# Fitting a nanobody to the sheet of a Burkholderia immunity protein

An exposed β-sheet poses an awkward chemical problem. Nonpolar side chains lie beside acids, amides and hydroxyls, so a binder must cover the greasy patches without burying polar groups that have no partner. Here such a surface belongs to immunity protein 10 of a polymorphic toxin system from Burkholderia, and the binder is a nanobody.

The target sequence, possibly one domain of the protein, is: MDFRFFADVATYTVDDGIHVVGFADRDPPISYVILQRGVEDDEQDQALGHDTYYMEVCENGVAGYGGVESVSWRGEMLNIELAPDAAWAEGLGLVTIVVRATDGLEQVKQGLAAIFSGTPTRLRVD

The starting nanobody is: QVQLVESGGGLVQAGGSLRLSCAVSGRTSSIWFMGWFRQAPGKEREFVATIQVSIDLALYADSVKGRFTISRDTAKNMVFLQMNSLKIEDTALYYCAVLDYNSRGYSGSAGAYNYWGQGTQVTVSS

The two are predicted to dock like this:
């Protein structure tokens, strides 16, 4: 299943080593994607190559850790492919974000790199 | 170890307003969402509103959109719920909840929240 929306809001924040990237259609949002990655790993350990980022998608209200196969940002089109075995996604396979926001996109792209750093996710950002 | 204390509940006439507050104290890891849930007698606990604490992305249940506003105190671990245009159907015990980096679920789902307050009663009369 596929989900697509236009994002007039795109933001990246780093607070106490926690990276948060958000895309939303409006304020307050109807459609959004939030990606988060903490540097804390009290019970989580990246030594085994496990994903440590969190993703939340507001269409069906799904969220979980890991499970992003690829992220491709080309022009205004941002495509996020989810692994077929990401049970938390409940059959969601592709999220397409048409990024219409214009401010701070280089920082948002840096945020995506930080979120997926050291993970198996294939990241291509123009 | 983590304490959530709600306040601001009470009896109000339909069409009136109330402002709920929630203070989070004690040691907690990184908080990702602070939210409000409610439960009427004989019903399941339902999502009301939540806010992502790093980017202040506010999310609402359809039943309260346009009437309720969630906000945070930027200097404190506090979250507020401004409730306007109250209806008899809004009568419930309102719970504050915190979702931290240990979460395994969606921010609109009660099961994703790690810490809960005792609740504050809101009663809307005709």
């Amino acid at each position: 299943m596929d989900f697509r929306f236009f994002a007039d809001v795109a933001t990246y924040t780093v607070d106490d080593g926690i990276h948060v990237v958000g895309f939303a259609d409006r304020d307050p949002p109807i459609s959004y994607v939030i990606l988060q990655r903490g540097v804390e790993d009290d019970e989580q350990d990246q030594a085994l190559g496990h994903d440590t980022y969190y993703m939340e998608v507001c269409e069906n209200g799904v969220a979980g850790y890991g499970g992003v196969e690829s992220v491709s940002w080309r022009g205004e089109m941002l495509n996020i492919e989810l692994a077929p075995d990401a049970a938390w996604a409940e059959g969601l396979g592709l999220v397409t974000i048409v990024v219409r926001a214009t401010d701070g996109l280089e920082q948002v792209k840096q945020g995506l790199a930080a979120i997926f750093s050291g993970t198996p996710t294939r990241l291509r950002v123009d | 170890q983590v304490q959530l204390v709600e306040s601001g509940g009470g009896l109000v006439q339909a069409g009136g307003s109330l402002r709920l507050s929630c203070a989070v104290s004690g040691r907690t890891s990184s908080i990702w969402f602070m939210g409000w849930f409610r439960q009427a007698p004989g019903k399941e606990r339902e999502f009301v509103a939540t806010i992502q604490v790093s980017i202040d992305l506010a999310l609402y249940a359809d039943s309260v959109k346009g009437r309720f506003t969630i906000s945070r105190d930027t200097a404190k671990n506090m979250v507020f719920l401004q409730m306007n245009s109250l209806k008899i159907e809004d009568t419930a015990l309102y719970y504050c909840a915190v979702l931290d980096y240990n979460s395994r679920g969606y921010s609109g789902s009660a099961g994703a929240y790690n810490y809960w307050g005792q609740g504050t009663q809101v009663t809307v009369s005709s």

Numbering runs sequentially along each chain, without an antibody scheme. All structures and outcomes come from comparing computed interfaces, and none is measured. Each variant is made from and judged against the best design so far, called the parent sequence, and replacements are always in the binder.

## S103N

Can an amide replace the small hydroxyl at this CDR3 position? S103N is predicted to impair binding severely. Binder Ser103 makes a backbone hydrogen bond to target Tyr65, whereas the variant cannot be placed reliably on the target. Asparagine has the same backbone atoms, so its size or its effect on loop shape may be responsible.

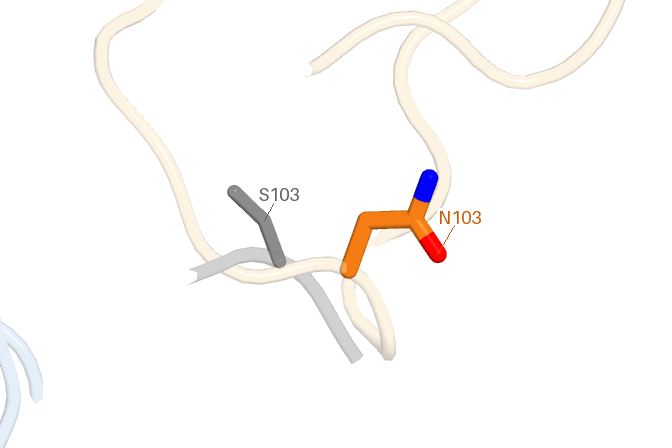
S103N is shown with the old side chain gray and the new one orange; target residues, blue in close-ups, are too distant to appear here. Only one of the repeated predictions is pictured each time, with dashes for its possible hydrogen bonds; the text follows the consensus of the predictions, so the two can differ.

## L57T

What happens when a CDR2 leucine becomes shorter and more polar? With L57T the modelled interface deteriorates sharply, leaving no dependable binding arrangement. Binder Leu57 rests against target Pro29, Tyr32 and Ile34, a largely nonpolar patch that threonine probably covers poorly.

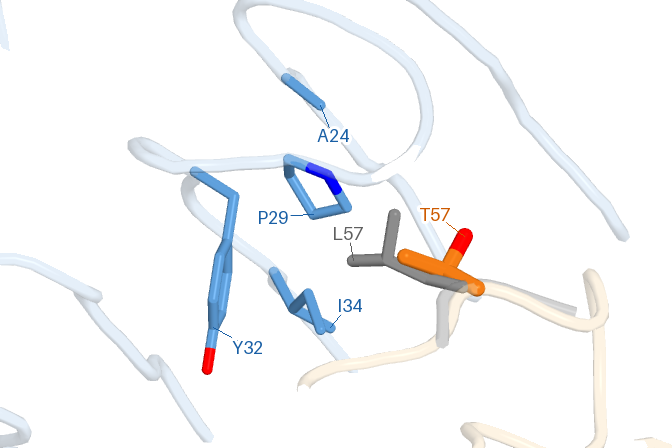
L57T is overlaid on the parent's pose beside target Ala24, Pro29, Tyr32 and Ile34.

## S107L

How does a polar-to-greasy exchange fare in CDR3? S107L scores far below the parent sequence. Binder Ser107 hydrogen-bonds to target Glu56 through both backbone and side chain. Leucine removes the hydroxyl and would put hydrocarbon beside the acid, which may explain why the variant finds no settled position.

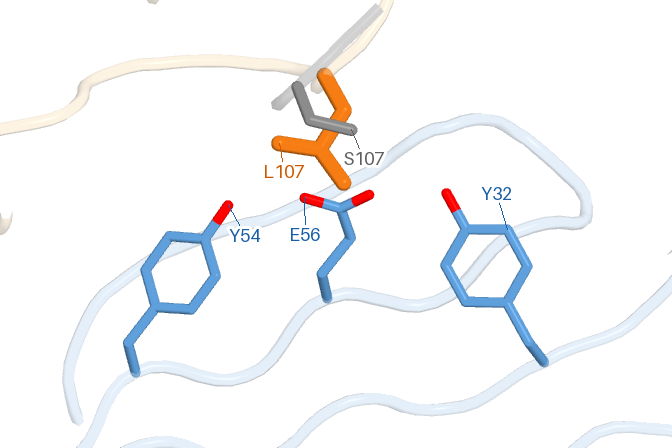
S107L is superimposed on the parent's pose near target Tyr32, Tyr54 and Glu56.

## I55L+R104S+Y106F

What comes of moving a branch, removing a charge and dropping a hydroxyl? The modelled interface improves with I55L+R104S+Y106F, and this variant becomes the parent sequence.

Binder Phe106 keeps tyrosine's contacts with target Glu56 and Gly61 and adds Cys58 and Val62, suggesting that a less polar ring settles in more fully. Binder Leu55 still covers target Thr11 and Val20. Binder Ser104 grazes target Tyr65 without arginine's faint contact with Gln44, and binder Leu59 leaves target Pro29. The ring is a plausible contributor, but the replacements are not tested separately.

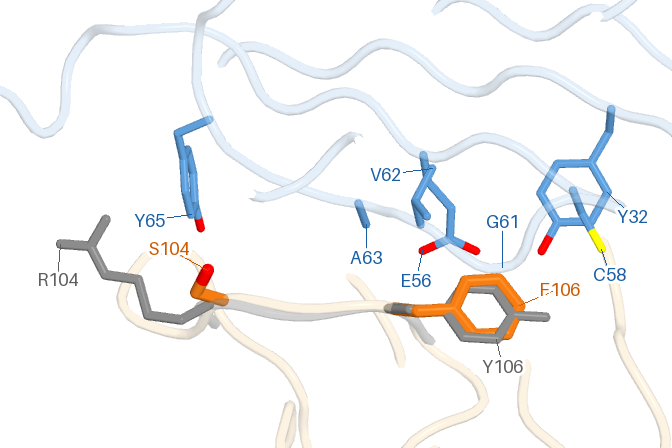
Y106F and R104S appear with target Glu56, Cys58, Gly61, Val62 and Tyr65.

## R27E+S54P+L99G

How do a charge reversal, a proline and a glycine behave together? R27E+S54P+L99G scores far below the parent sequence, and its placement is uncertain. In the parent, binder Ser54 hydrogen-bonds to target Asp15 and touches Val20. Binder Leu99 only brushes target Tyr54, and binder Arg27 has no consistent partner. Proline removes a hydrogen-bond donor and glycine may loosen the base of CDR3, but the cause remains unresolved.

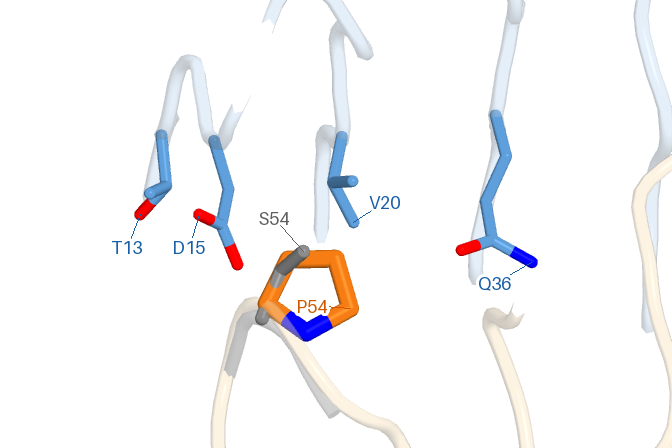
S54P is laid over the parent's pose among target Thr13, Asp15, Val20 and Gln36.

## N102T

Does a residue at the fringe of the interface matter? N102T is predicted to impair binding. Binder Asn102 skims target His50 and Tyr65, and threonine skims only Tyr65. Farther away, binder Leu55 loses target Thr11. The branched side chain may shift the loop, although such faint local contacts explain little.

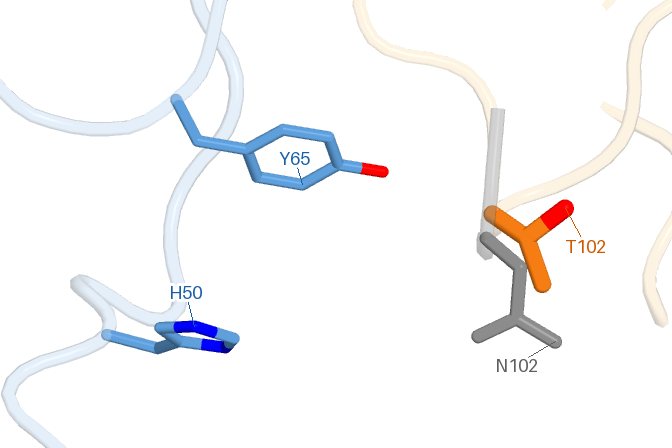
N102T is shown beside target His50 and Tyr65.

## F33Q+L99V+S107R

What if a ring becomes an amide, a leucine shrinks and arginine faces an acid? The modelled interface deteriorates greatly under F33Q+L99V+S107R, and no convincing complex emerges. Binder Phe33 lies against target Ile34, Tyr54 and Glu56, and binder Ser107 bonds to that same glutamate. Disturbing both may be too costly, though a contribution from the peripheral Val99 in the binder is possible.

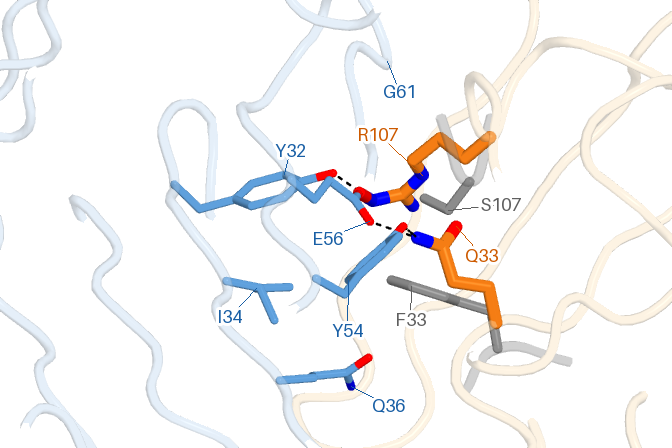
S107R and F33Q appear with target Tyr32, Ile34, Gln36, Tyr54, Glu56 and Gly61.

## S54A+G105Y

Can CDR2 give up a hydroxyl while CDR3 gains a ring? S54A+G105Y scores below the parent sequence. Binder Ala54 stays against target Asp15 and Val20 but lacks serine's hydrogen bond to the aspartate. Binder Tyr105 loses glycine's backbone bond to target Tyr54 and only grazes Tyr54, Glu56 and Ala63. Loose contact seems a poor exchange for these bonds.

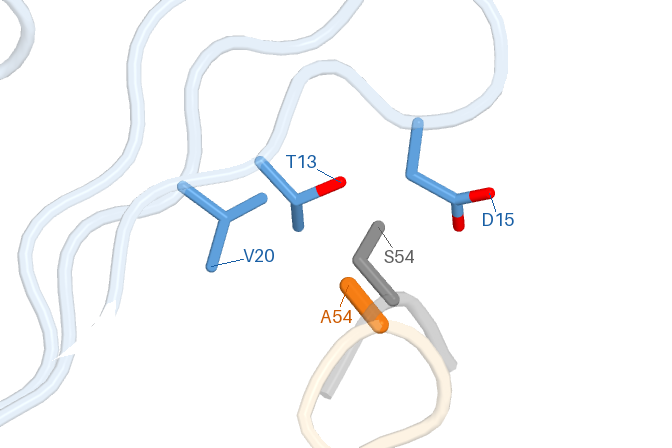
S54A is drawn with target Thr13, Asp15 and Val20.

## W32V+N102H

What follows from shrinking a CDR1 tryptophan and adding histidine to CDR3? W32V+N102H scores about level with the parent sequence, which is retained. Binder Trp32 covers target Gln36, Tyr54 and Tyr65, whereas valine scarcely reaches Ile18 and Gln36. Binder His102, however, gains packing and hydrogen bonds with target Asp42 and Gln44.

Elsewhere, binder Tyr101 gains target Ile18 and Arg37, binder Leu59 regains target Pro29, and binder Phe106 loses target Val62. Gains and losses may cancel, so neither replacement is necessarily neutral alone.

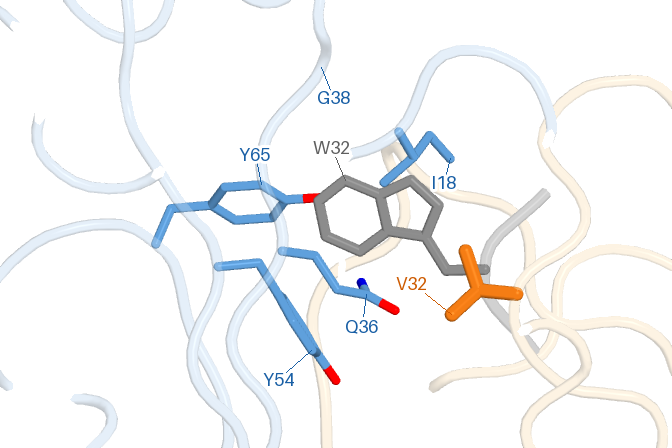
W32V is shown among target Ile18, Gln36, Gly38, Tyr54 and Tyr65.

## R27S+L59R

What is the effect of removing an arginine from CDR1 and adding one to CDR2? With R27S+L59R the modelled interface deteriorates. Binder position 27 has no lasting target contact either way. Binder Leu59 lightly touches target Tyr32 and Cys58, while arginine sits more firmly on Tyr32. These contacts do not account for the decline.

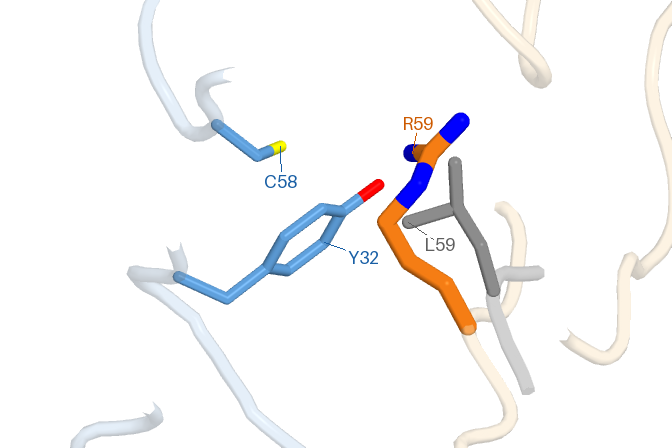
L59R appears next to target Tyr32 and Cys58.

## L55Y+Y101H

How does the binder respond to gaining one tyrosine and losing another? L55Y+Y101H is predicted to impair binding. Binder Tyr55 keeps target Thr11 but trades Val20 for Gly22, and binder Ser54 gains a hydrogen bond to target Thr13. Binder His101 exchanges packing against target Gly38, Glu40 and His50 for packing and a hydrogen bond with Asp45, while making backbone bonds to His50 and Tyr65. The added polar contacts may not repay the lost packing.

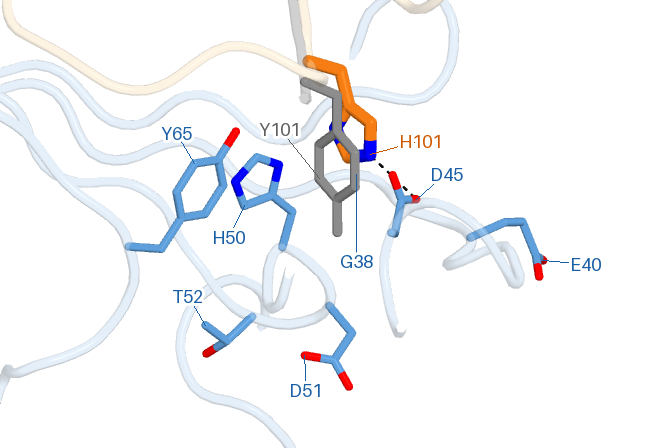
Y101H is drawn with target Gly38, Glu40, Asp45, His50 and Tyr65.

## L57I+S107R

What does arginine do opposite the acid when paired with a leucine isomer? L57I+S107R scores below the parent sequence. Binder Ile57 retains target Pro29, Tyr32 and Ile34, and binder Arg107 replaces serine's hydrogen bonds with a salt bridge to target Glu56.

Binder Ser30 now bonds to the backbone of target Asp16, and binder Leu59 and Lys65 engage target Glu59. However, binder Phe33, Leu55 and Tyr101 lose their links to target Ile34, Thr11 and Tyr65, respectively. The pattern suggests that the nanobody shifts, perhaps to make room for arginine.

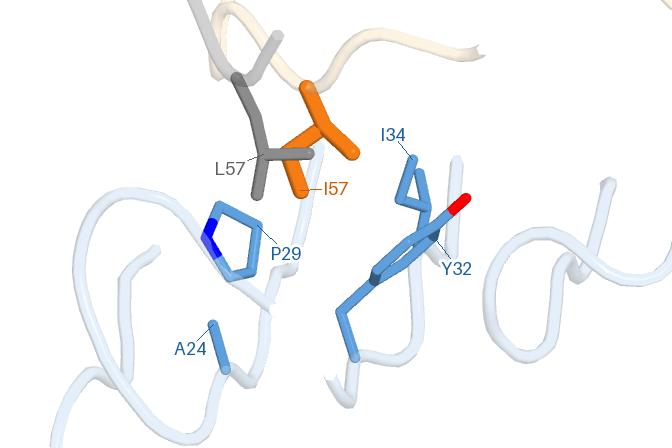
L57I is shown against target Ala24, Pro29, Tyr32 and Ile34.

## F33K+L57I+F106W

Can two phenylalanines become lysine and tryptophan alongside that same isomer? F33K+L57I+F106W is predicted to impair binding greatly, with no trustworthy placement. Lysine would put a charge where binder Phe33 meets target Ile34, Tyr54 and Glu56. Tryptophan may crowd the space that binder Phe106 fills near target Gly61 and Val62, and a cost from L57I cannot be excluded.

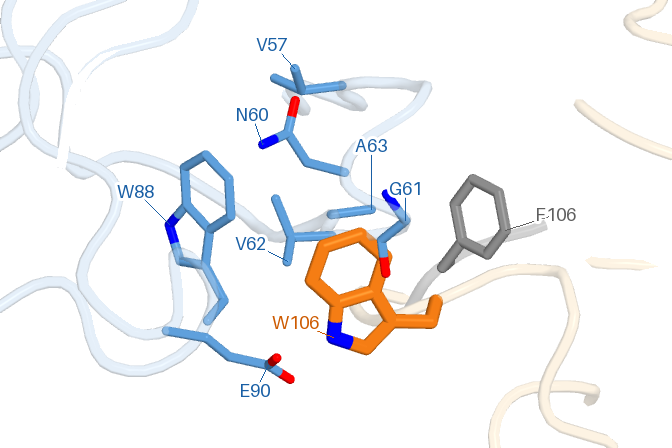
F106W is overlaid on the parent's pose near target Val57, Gly61, Val62, Ala63 and Trp88.

## L57F+Y101V

What if CDR2 gains an aromatic ring while CDR3 loses one? L57F+Y101V is predicted to improve binding, and both replacements enter the parent sequence. Binder Phe57 keeps target Pro29, Tyr32 and Ile34 and extends across Val9, Gly22, Phe23 and Ala24. Binder Leu55 also reaches target Ile34.

Binder Val101 gives up target Gly38, Glu40 and His50 but preserves the backbone bond to Tyr65. Broader nonpolar coverage at position 57 is a likely explanation, consistent with L57T, although valine's share is unknown.

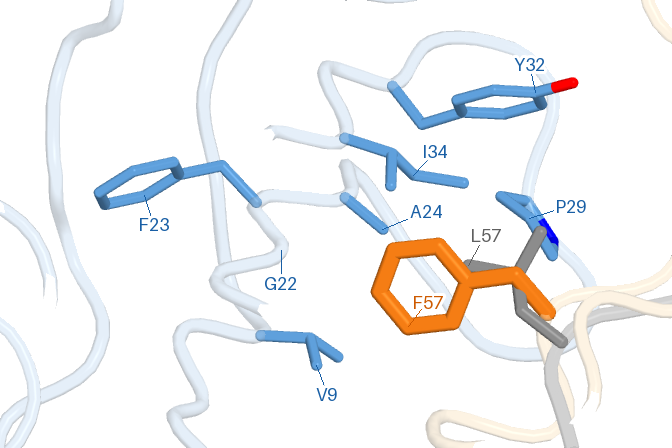
L57F appears with target Val9, Gly22, Phe23, Ala24, Pro29, Tyr32 and Ile34.

## F33H+L55I+S107G

How do a polar ring, a restored isoleucine and a glycine combine? Under F33H+L55I+S107G the modelled interface deteriorates severely, and the binding geometry is unresolved. Histidine is less hydrophobic than binder Phe33, and glycine lacks the hydroxyl of binder Ser107, so both alter partners of target Glu56. Isoleucine, already present in the starting design, seems a milder change beside target Thr11, Val20 and Ile34.

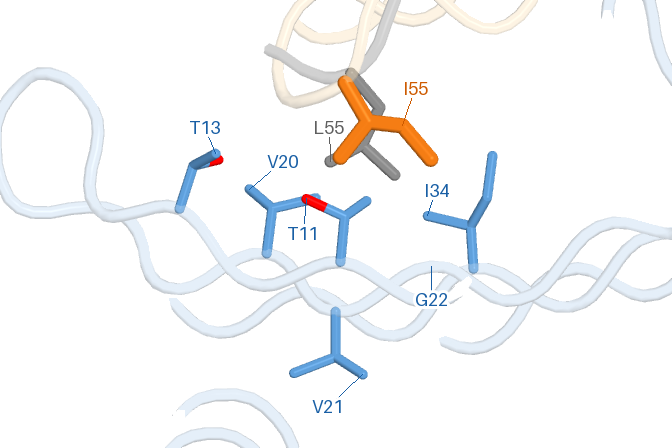
L55I is superimposed on the parent's pose beside target Thr11, Thr13, Val20 and Ile34.

## Q52V+F57L

What happens when glutamine becomes valine and the CDR2 ring reverts to leucine? Q52V+F57L scores below the parent sequence. Binder Val52 still touches target Ile34 but loses the hydrogen bond to Gln36, and binder Leu57 retains only target Pro29.

Binder Leu59 and Tyr60 pick up contacts around target Pro28, Pro29 and Tyr32. Meanwhile binder Phe33 loses target Ile34 and Glu56, and binder Ser54 loses its bond to target Asp15. The nanobody appears to tilt from the sheet toward the neighbouring loop.

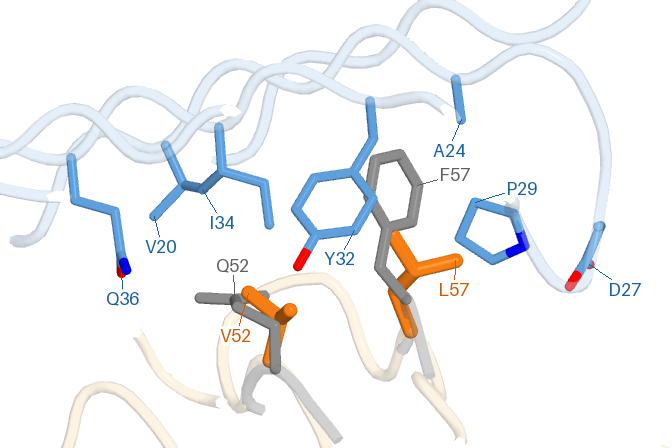
F57L and Q52V are drawn with target Val20, Ala24, Pro29, Tyr32, Ile34 and Gln36.

## L99K

Does a charge at the base of CDR3 make a difference? L99K scores above the parent sequence and is carried forward. Binder Leu99 has no persistent target contact in this parent, and lysine only brushes target Tyr54, so direct contacts do not explain the gain. An effect on loop shape or attraction to the acidic target is conceivable.

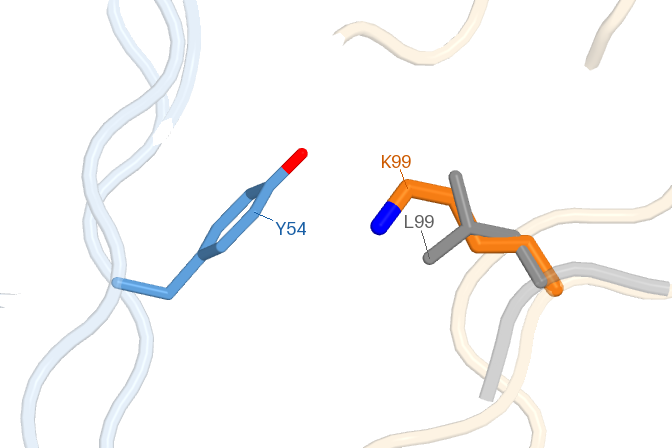
L99K is shown beside target Tyr54.

## F33I+F106Y+S107D

What results from removing a ring, restoring a hydroxyl and introducing an acid? F33I+F106Y+S107D scores far below the parent sequence, with no reliable docking arrangement. Binder Asp107 would face target Glu56, making repulsion plausible. The variant also removes the binder's Phe33 ring from target Ile34 and Glu56 and returns position 106 to the tyrosine that earlier made narrower contact, so no single cause is established.

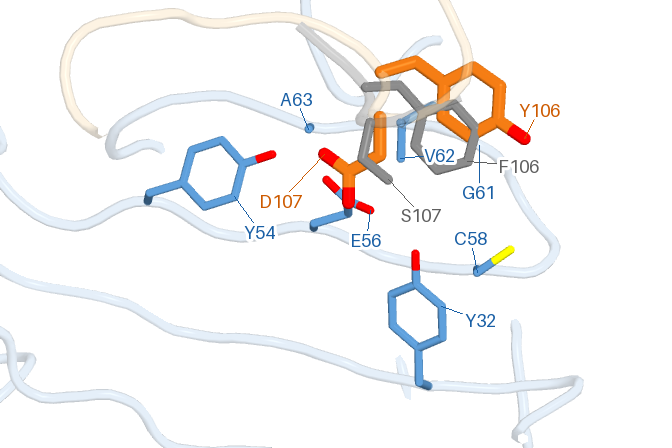
F106Y and S107D are laid over the parent's pose near target Tyr54, Glu56, Cys58, Gly61 and Val62.

## I55L+L57F+L99K+Y101V+R104S+Y106F

The best design overall carries these replacements and scores far above the starting nanobody, with a confidently predicted interface.

Its sequence is: QVQLVESGGGLVQAGGSLRLSCAVSGRTSSIWFMGWFRQAPGKEREFVATIQVSLDFALYADSVKGRFTISRDTAKNMVFLQMNSLKIEDTALYYCAVKDVNSSGFSGSAGAYNYWGQGTQVTVSS

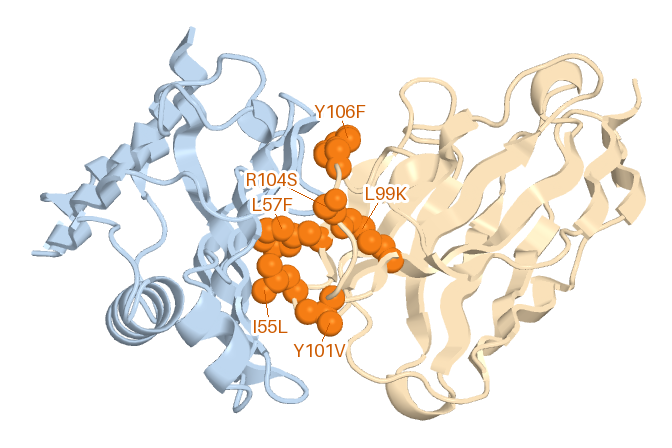
The final complex shows the target in pale blue and the binder in pale orange, with side chains that differ from the start as orange spheres.

## What this target wants from a binder

The predictions favor broad nonpolar coverage of the sheet. Binder Phe57 spans the patch around target Ala24, Tyr32 and Ile34, binder Leu55 covers target Val20, and binder Phe106 lies over target Cys58, Gly61 and Val62. Binder Phe33 adds a ring against target Ile34 and Glu56, and every variant replacing it scores far lower, though always with other replacements. Binder Trp32 covers target Tyr54 and Tyr65 but appears exchangeable for valine when N102H accompanies it.

The predictions also favor compact hydrogen-bonding partners: binder Ser107 for target Glu56, binder Ser54 for target Asp15, and binder Gln52 for target Gln36. Binder Val101, Ser103 and Gly105 supply backbone bonds to target Tyr65 and Tyr54. Lysine is preferred to leucine at binder position 99, for reasons that remain unclear.

The models argue against a short polar residue at binder position 57, added bulk at 103 and possibly 105, and giving up serine at 107. A new salt bridge or hydrogen bond is best weighed against the contacts lost along with it.